# Editing an antibody Fv against a CENP-V/GFA domain-containing protein

The surface that this antibody covers on its target, a CENP-V/GFA domain-containing protein, takes in the amino terminus, neighbouring strands and loops, and a short helical stretch. It presents both charged side chains and exposed backbone.

Target sequence: MTRKLTCHCGAIELKVELSDGLNTARRCDCSYCRRRGAIMASVPLGGLTIVKGADHIALYTWGTGVAKHYFCPTCGIYTHHQRRSNPNEYGVNVGALEGVNPSKLGEIPWSDGVNHESDQPNP

Starting Fv: VH: QVQLQQSDAELVKPGASVKISCKASGYTFTNYMMHWVKQKPEQGLEWIGYIEVGKGTTKYNEKFKGKATLTADKSSSTAYMQLNSLTSEDSAVYFCKMNVLDYWGQGTTLTVSS VL: DIVMTQSQKFMSTSLGNRVSVTCKASQNVQGAVAWFQQKPGQSPKTLIYSASSRDSGVPDRFTGSGSGTDFTLTINNVQSEDLAEYFCQQDLTGTATFGGGTKLEIK

Computed backbone of the complex, before any changes:
């Protein structure tokens, strides 16, 4: 089943199919991700469609430029990313999923993004 | 254009196995999940499971663990569902389905009869 | 398992009327509900996803509402082509379950 994901202002809307529902929900403590603070869930590459705002959505990259971070430039809401460590999937911001309250998800595991091999210059 | 073409109807005996195919075209097969759904008259729809074609990862409804095995052949863009140890309760129409593109196969009717 | 219950197996109405198909989840599924239409002899078709979002090409006379455990598909201005069976589905954690279906008849 597909899910609706929106930024706060409504300028960006995605249609996503989660790989294993919210069972893939995780947090990352890498430099960028700890500042965003988003809970992310996995989506196959073909499981994400930008329904609204494809010409508006912003991209941020840093370091090697391999990781891609997408957000609404109007309201600042993080929508999805594609990481070097798993380039064959997207992560989507669970807090932006329609009908999902992150406070009701219980304990969400951390994934180590500080010293992850794929985020190092010499993999 | 996206198409999901399923194999022809099957008539099989109890205790046998069957392998239903779903040939995909019009999109990048390895980028999507393929779901399977069972429909019995008067009992509605049951989700069997999915295969994430690119990774080979599967998830099954607990009711179908041991009954169904989901596979895919990337070179032929074909998903498969094998059903084992058939009984009359397995007589149904079986669909393959893509969720995000909302395409359904035409259905494959399985009749298990002694 | 999360059980989805559609208490009405059959509903009858007249052209132009409003009908509501209900679906109740055995536990909180938040907004992770879809609605499907299946016409006789055809494969099902998605109408609504995320409880209230219409899929592409679905007429605006179809609306979905609800969250948590209680969900409703409303068909306004019923047309002859709306003669079908309607199913709800939840997929909160990736293990999908369907309601038993509601057959809509037009007098």

Residues are numbered sequentially along each chain. Binder residues are labelled heavy or light, and all others belong to the target. Each candidate is built from and compared with the parent sequence, the best design at that point. All structures and binding outcomes here are computed predictions, and none has been measured.

## Heavy Asn31 to Ser and heavy Met33 to Asn

The candidate bearing heavy Asn31 to Ser and heavy Met33 to Asn is predicted to fall far short of the parent sequence. Before these CDR-H1 edits, heavy Asn31 hydrogen-bonds to target Gly46, backbone to backbone, and heavy Met33 rests against target Glu17, Ser19 and Pro44. Afterwards, the Fv cannot be placed reliably. Losing methionine's long, nonpolar surface is a plausible cause, although the edits are not tested separately.

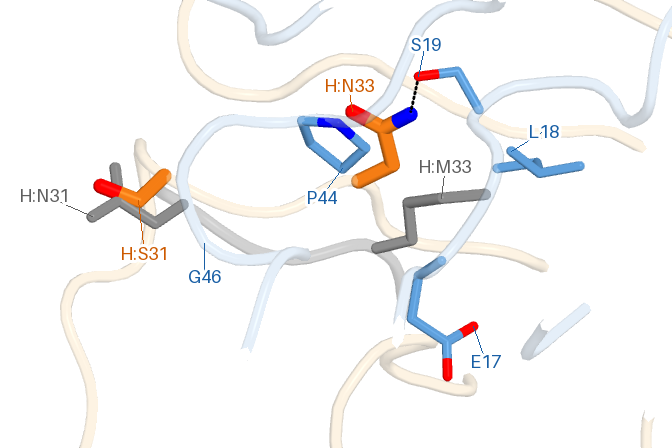
Heavy Asn31 to Ser and heavy Met33 to Asn, with old side chains in gray, new ones in orange, and target Glu17, Ser19, Pro44 and Gly46 in blue. In every panel, a dashed line is a polar contact in that particular model; the description keeps to bonds found in a majority of the models.

## Heavy Met33 to Ser and heavy Asn99 to Asp

Once heavy Met33 is changed to Ser and heavy Asn99 to Asp, the modelled interaction is severely undermined. Heavy Asn99, in CDR-H3, hydrogen-bonds to target Glu17 in the parent sequence, but the candidate yields no trustworthy complex. Aspartate may repel that glutamate, and serine is probably too short to replace methionine's packing. Either could explain the decline.

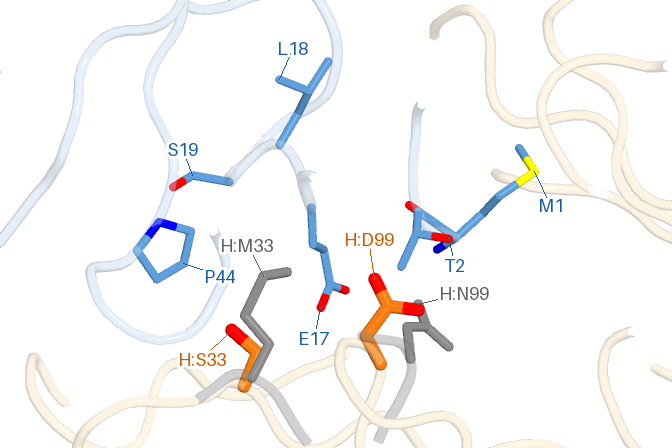
Heavy Met33 to Ser and heavy Asn99 to Asp, overlaid on the parent structure near target Met1, Glu17, Ser19 and Pro44.

## Light Ser50 to Gln

Consider light Ser50 to Gln, which improves predicted binding. In CDR-L2, the serine hydrogen-bonds to the backbone of target Lys4. Glutamine keeps that bond, adds one to the backbone of target Glu98, and lies against both residues. Its longer side chain appears to bridge a gap that serine cannot. Elsewhere, heavy Glu52 gains a hydrogen bond to target Ser19, while the backbone of light Thr93 loses one to target Asn23. This candidate becomes the parent sequence.

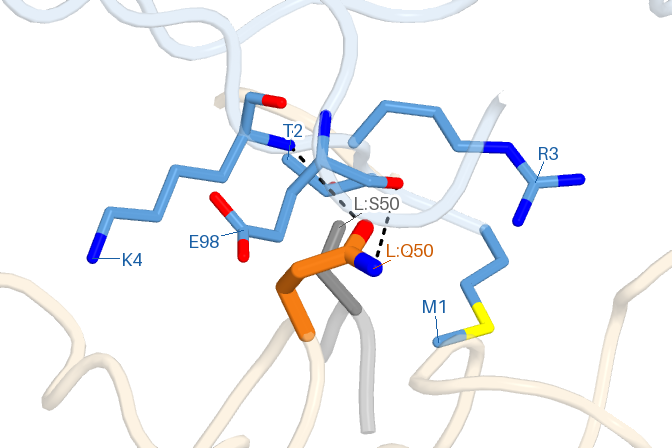
Light Ser50 to Gln, with target Arg3, Lys4 and Glu98.

## Light Asp91 to Trp

As a result of light Asp91 to Trp, predicted affinity decreases sharply. This CDR-L3 aspartate sits against target Met1 and hydrogen-bonds to its backbone, while its own backbone bonds to target Arg3. With tryptophan, the binding arrangement is uncertain. A small acid likely suits the target's amino terminus, where a bulky indole could crowd the chain.

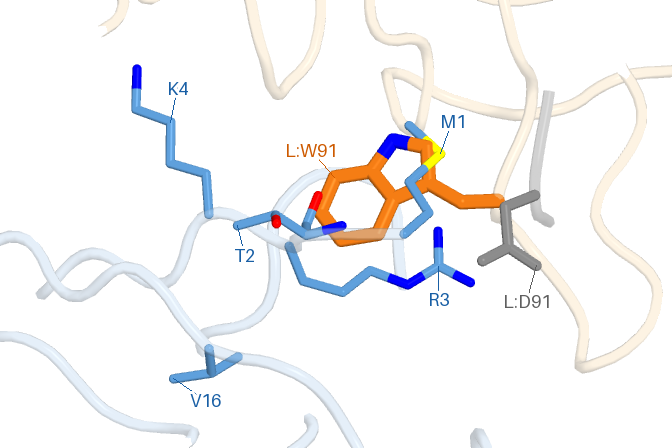
Light Asp91 to Trp, overlaid on the parent structure near target Met1, Thr2 and Arg3.

## Heavy Glu52 to Asp and heavy Asn99 to Gly

The candidate bearing heavy Glu52 to Asp and heavy Asn99 to Gly greatly underperforms the parent sequence in prediction. Heavy Glu52, in CDR-H2, bonds to target Ser19 and leans on target Pro44, while heavy Asn99 bonds to target Glu17. The new contacts cannot be assigned with confidence. Aspartate may be too short despite keeping the charge, and glycine both removes the amide and may loosen CDR-H3.

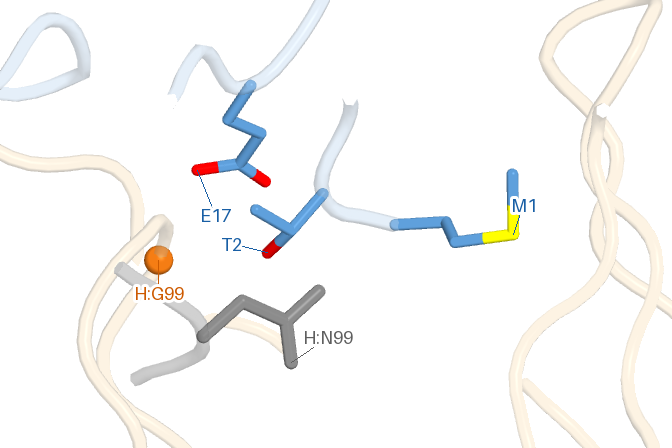
Heavy Asn99 to Gly, with target Met1, Thr2 and Glu17.

## Heavy Asn31 to Phe and heavy Val100 to Ser

Once heavy Asn31 is changed to Phe and heavy Val100 to Ser, the modelled interaction is strengthened. Heavy Phe31 does what the asparagine does, touching target Leu45 and bonding through its backbone to target Gly46. Heavy Val100 packs against target Lys15, Glu17 and Gly47 and bonds through its backbone to Lys15. Serine trades these contacts for a hydrogen bond to Glu17.

Meanwhile, light Asp91 gains a salt bridge with target Arg3, light Leu92 loses its backbone bond to that arginine, and light Gln50 stops packing against target Lys4. The hydroxyl may suit the glutamate and the ring may suit the leucine, but neither edit can be credited alone. Both enter the parent sequence.

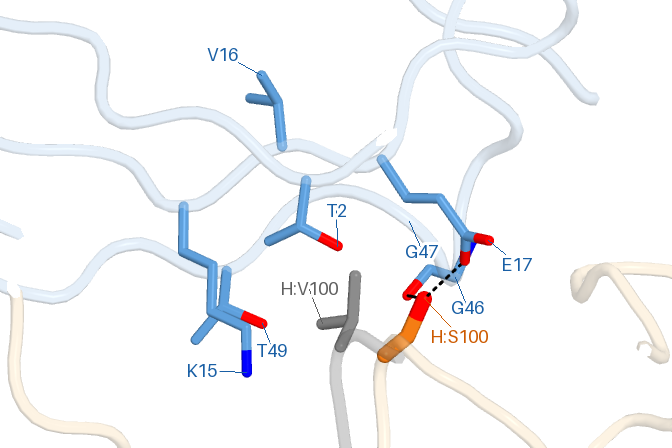
Heavy Val100 to Ser, with target Lys15, Glu17 and Gly47.

## Light Tyr49 to Leu and light Asp55 to Thr

Consider light Tyr49 to Leu with light Asp55 to Thr, a pair that makes predicted binding much worse. Light Tyr49, a framework residue, spreads across target Thr2, Arg3, Lys4 and Lys15, and light Asp55 in CDR-L2 forms a salt bridge with Lys15. No dependable structure emerges for the candidate. Removing the flat ring, the negative charge or both probably leaves this basic patch poorly matched.

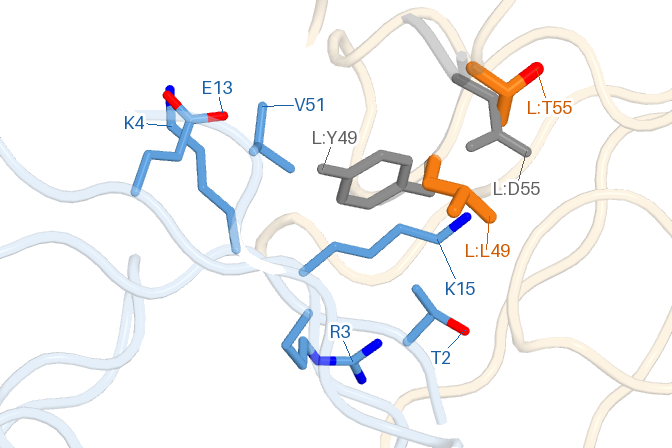
Light Tyr49 to Leu and light Asp55 to Thr, overlaid on the parent structure near target Thr2, Arg3, Lys4 and Lys15.

## Heavy Ser100 to Leu

As a result of heavy Ser100 to Leu, computed affinity decreases. Leucine gives up the hydrogen bond to target Glu17, bonds through its backbone to target Lys15, and packs against target Lys15, Val16, Glu17, Gly47 and Leu48. Light Gln50 regains its packing with target Lys4 but loses the bond to that residue's backbone. Broader contact thus brings no advantage, suggesting that a small hydrogen-bond donor suits this acidic neighbourhood better than hydrophobic bulk.

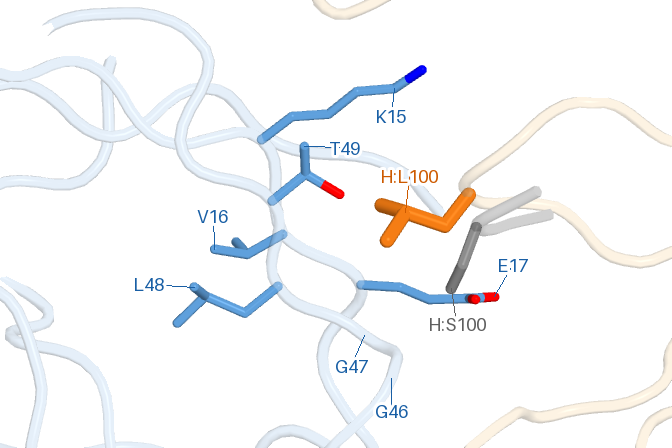
Heavy Ser100 to Leu, with target Lys15, Val16, Glu17, Gly47 and Leu48.

## Heavy Glu52 to Tyr

The candidate bearing heavy Glu52 to Tyr is predicted to perform far below the parent sequence. Tyrosine still meets target Pro44, but it hydrogen-bonds to the backbone of target Leu45 and Asn88 in place of Ser19. Heavy His35 also loses its bond to target Glu17. The larger side chain may shift the heavy chain away from contacts worth more than those it gains.

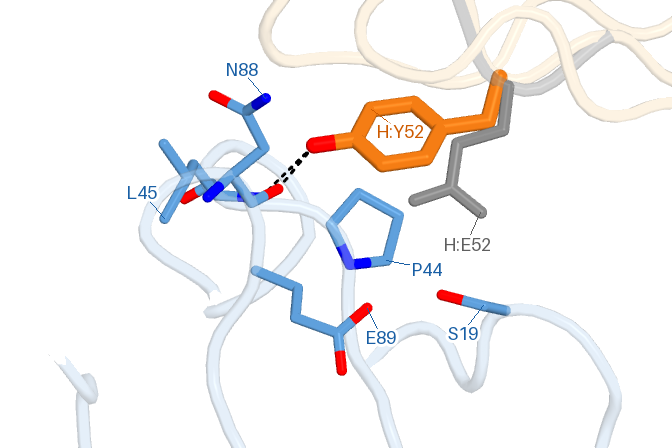
Heavy Glu52 to Tyr, with target Ser19, Pro44, Leu45 and Asn88.

## Light Tyr49 to Arg

Once light Tyr49 is changed to Arg, the predicted interaction is badly weakened. The tyrosine lies against target Arg3, Lys4 and Lys15, whereas the candidate has no well-defined position on the target. Arginine would add positive charge to an already positive patch. Like leucine, it also lacks the aromatic ring, a loss that may contribute to both results.

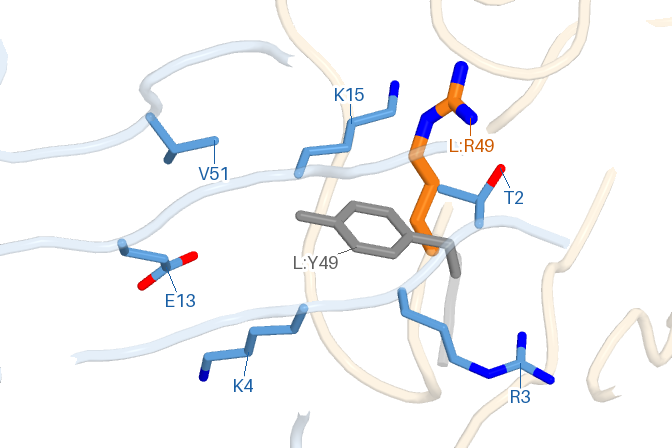
Light Tyr49 to Arg, overlaid on the parent structure near target Arg3, Lys4, Glu13 and Lys15.

## Light Ser53 to Lys

Consider light Ser53 to Lys, which is expected to worsen binding greatly. This CDR-L2 serine only grazes target Lys4, and the edited complex is too uncertain to inspect. Lost contacts hardly explain so large an effect, though repulsion between the lysines might.

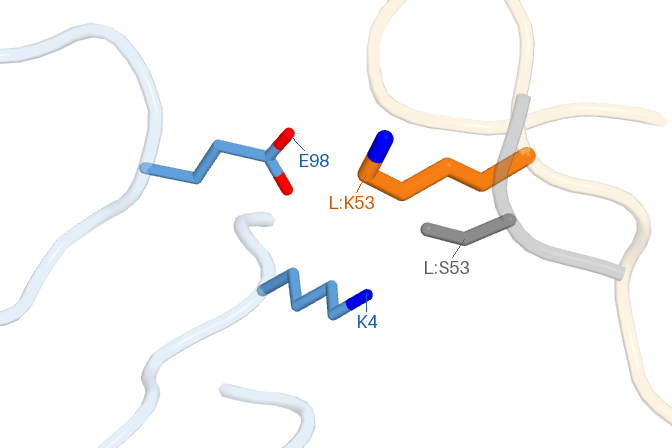
Light Ser53 to Lys, with target Lys4 and Glu98.

## Heavy Tyr32 to Val

As a result of heavy Tyr32 to Val, predicted affinity drops steeply. The CDR-H1 tyrosine covers target Gly46, but valine finds no consistent partner. Heavy Tyr27 now contacts that glycine, and heavy Ser100 exchanges its bond to target Glu17 for a backbone bond to target Lys15. Glycine leaves its backbone open to a broad ring, and valine seems too short to fill that space.

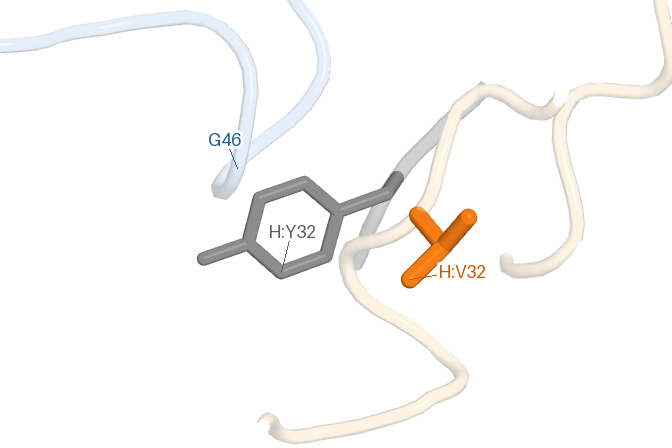
Heavy Tyr32 to Val, with target Gly46.

## Heavy Asn99 to His and light Leu92 to Phe

The candidate bearing heavy Asn99 to His and light Leu92 to Phe trails the parent sequence by a wide predicted margin. Histidine contacts target Met1 and Glu17, but hydrogen-bonds to target Thr2 instead of Glu17. In CDR-L3, light Leu92 merely brushes the target, as does its replacement. The lost Glu17 bond is a reasonable suspect, consistent with the aspartate and glycine candidates, although heavy position 99 is never edited alone.

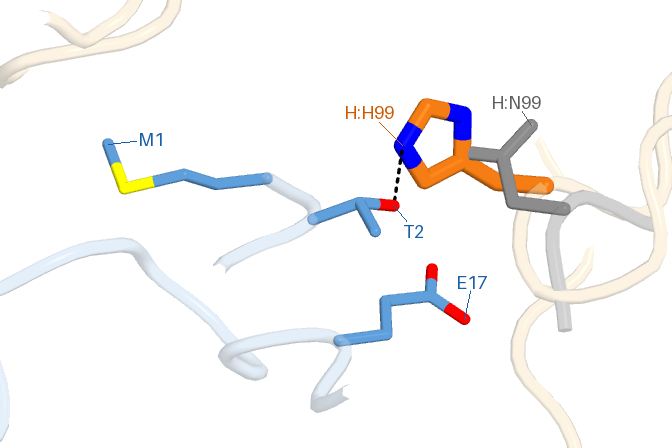
Heavy Asn99 to His, with target Met1, Thr2 and Glu17.

## Heavy Tyr50 to Phe

Once heavy Tyr50 is changed to Phe, the modelled interaction stays about as strong as in the parent sequence. The CDR-H2 tyrosine hydrogen-bonds to the backbone of target Ser19, which phenylalanine only skims. That bond apparently adds little, perhaps because water serves its partners about as well. The parent sequence keeps tyrosine.

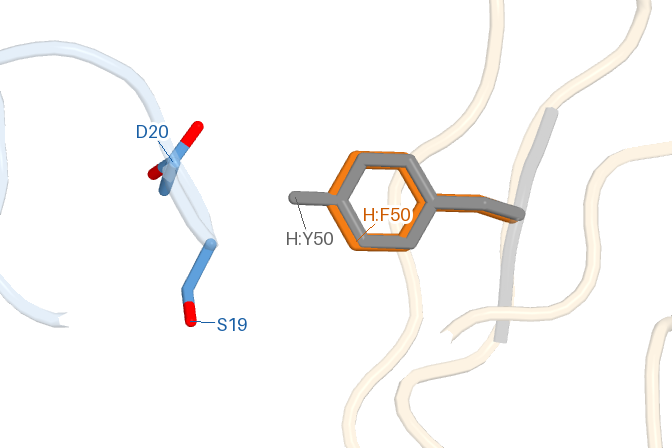
Heavy Tyr50 to Phe, with target Ser19 and Asp20.

## The resulting Fv and the target's preferences

The best design carries light Ser50 to Gln, heavy Asn31 to Phe and heavy Val100 to Ser. It is predicted to bind far better than the starting Fv, with moderate confidence in the modelled interface.

Final Fv: VH: QVQLQQSDAELVKPGASVKISCKASGYTFTFYMMHWVKQKPEQGLEWIGYIEVGKGTTKYNEKFKGKATLTADKSSSTAYMQLNSLTSEDSAVYFCKMNSLDYWGQGTTLTVSS VL: DIVMTQSQKFMSTSLGNRVSVTCKASQNVQGAVAWFQQKPGQSPKTLIYQASSRDSGVPDRFTGSGSGTDFTLTINNVQSEDLAEYFCQQDLTGTATFGGGTKLEIK

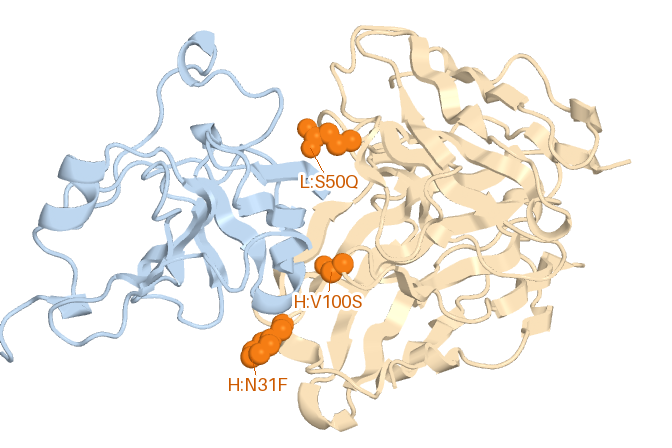
The whole final complex, with the target in pale blue, the binder in pale orange, and side chains that differ from the start as orange spheres.

On the heavy chain, the predictions favor hydrogen-bond donors around target Glu17, supplied by heavy His35, Asn99 and Ser100. Along target Pro44 to Gly46, they favor an aromatic ring at heavy 32 and glutamate at heavy 52, which also reaches target Ser19. Nonpolar heavy Phe31 and Met33 have support only from paired edits. Heavy Lys55 and Lys59 form untested salt bridges with target Glu89 and Asp20, respectively, while the hydroxyl of heavy Tyr50 appears dispensable.

On the light chain, the predictions favor meeting the target's basic amino-terminal region with aromatic light Tyr49, acidic light Asp55 and Asp91, and the long neutral amide of light Gln50. They argue against positive charge at light 49 or 53, and against added bulk at light 91, heavy 52 or heavy 100, especially where new contacts come at the expense of a hydrogen bond to target Glu17.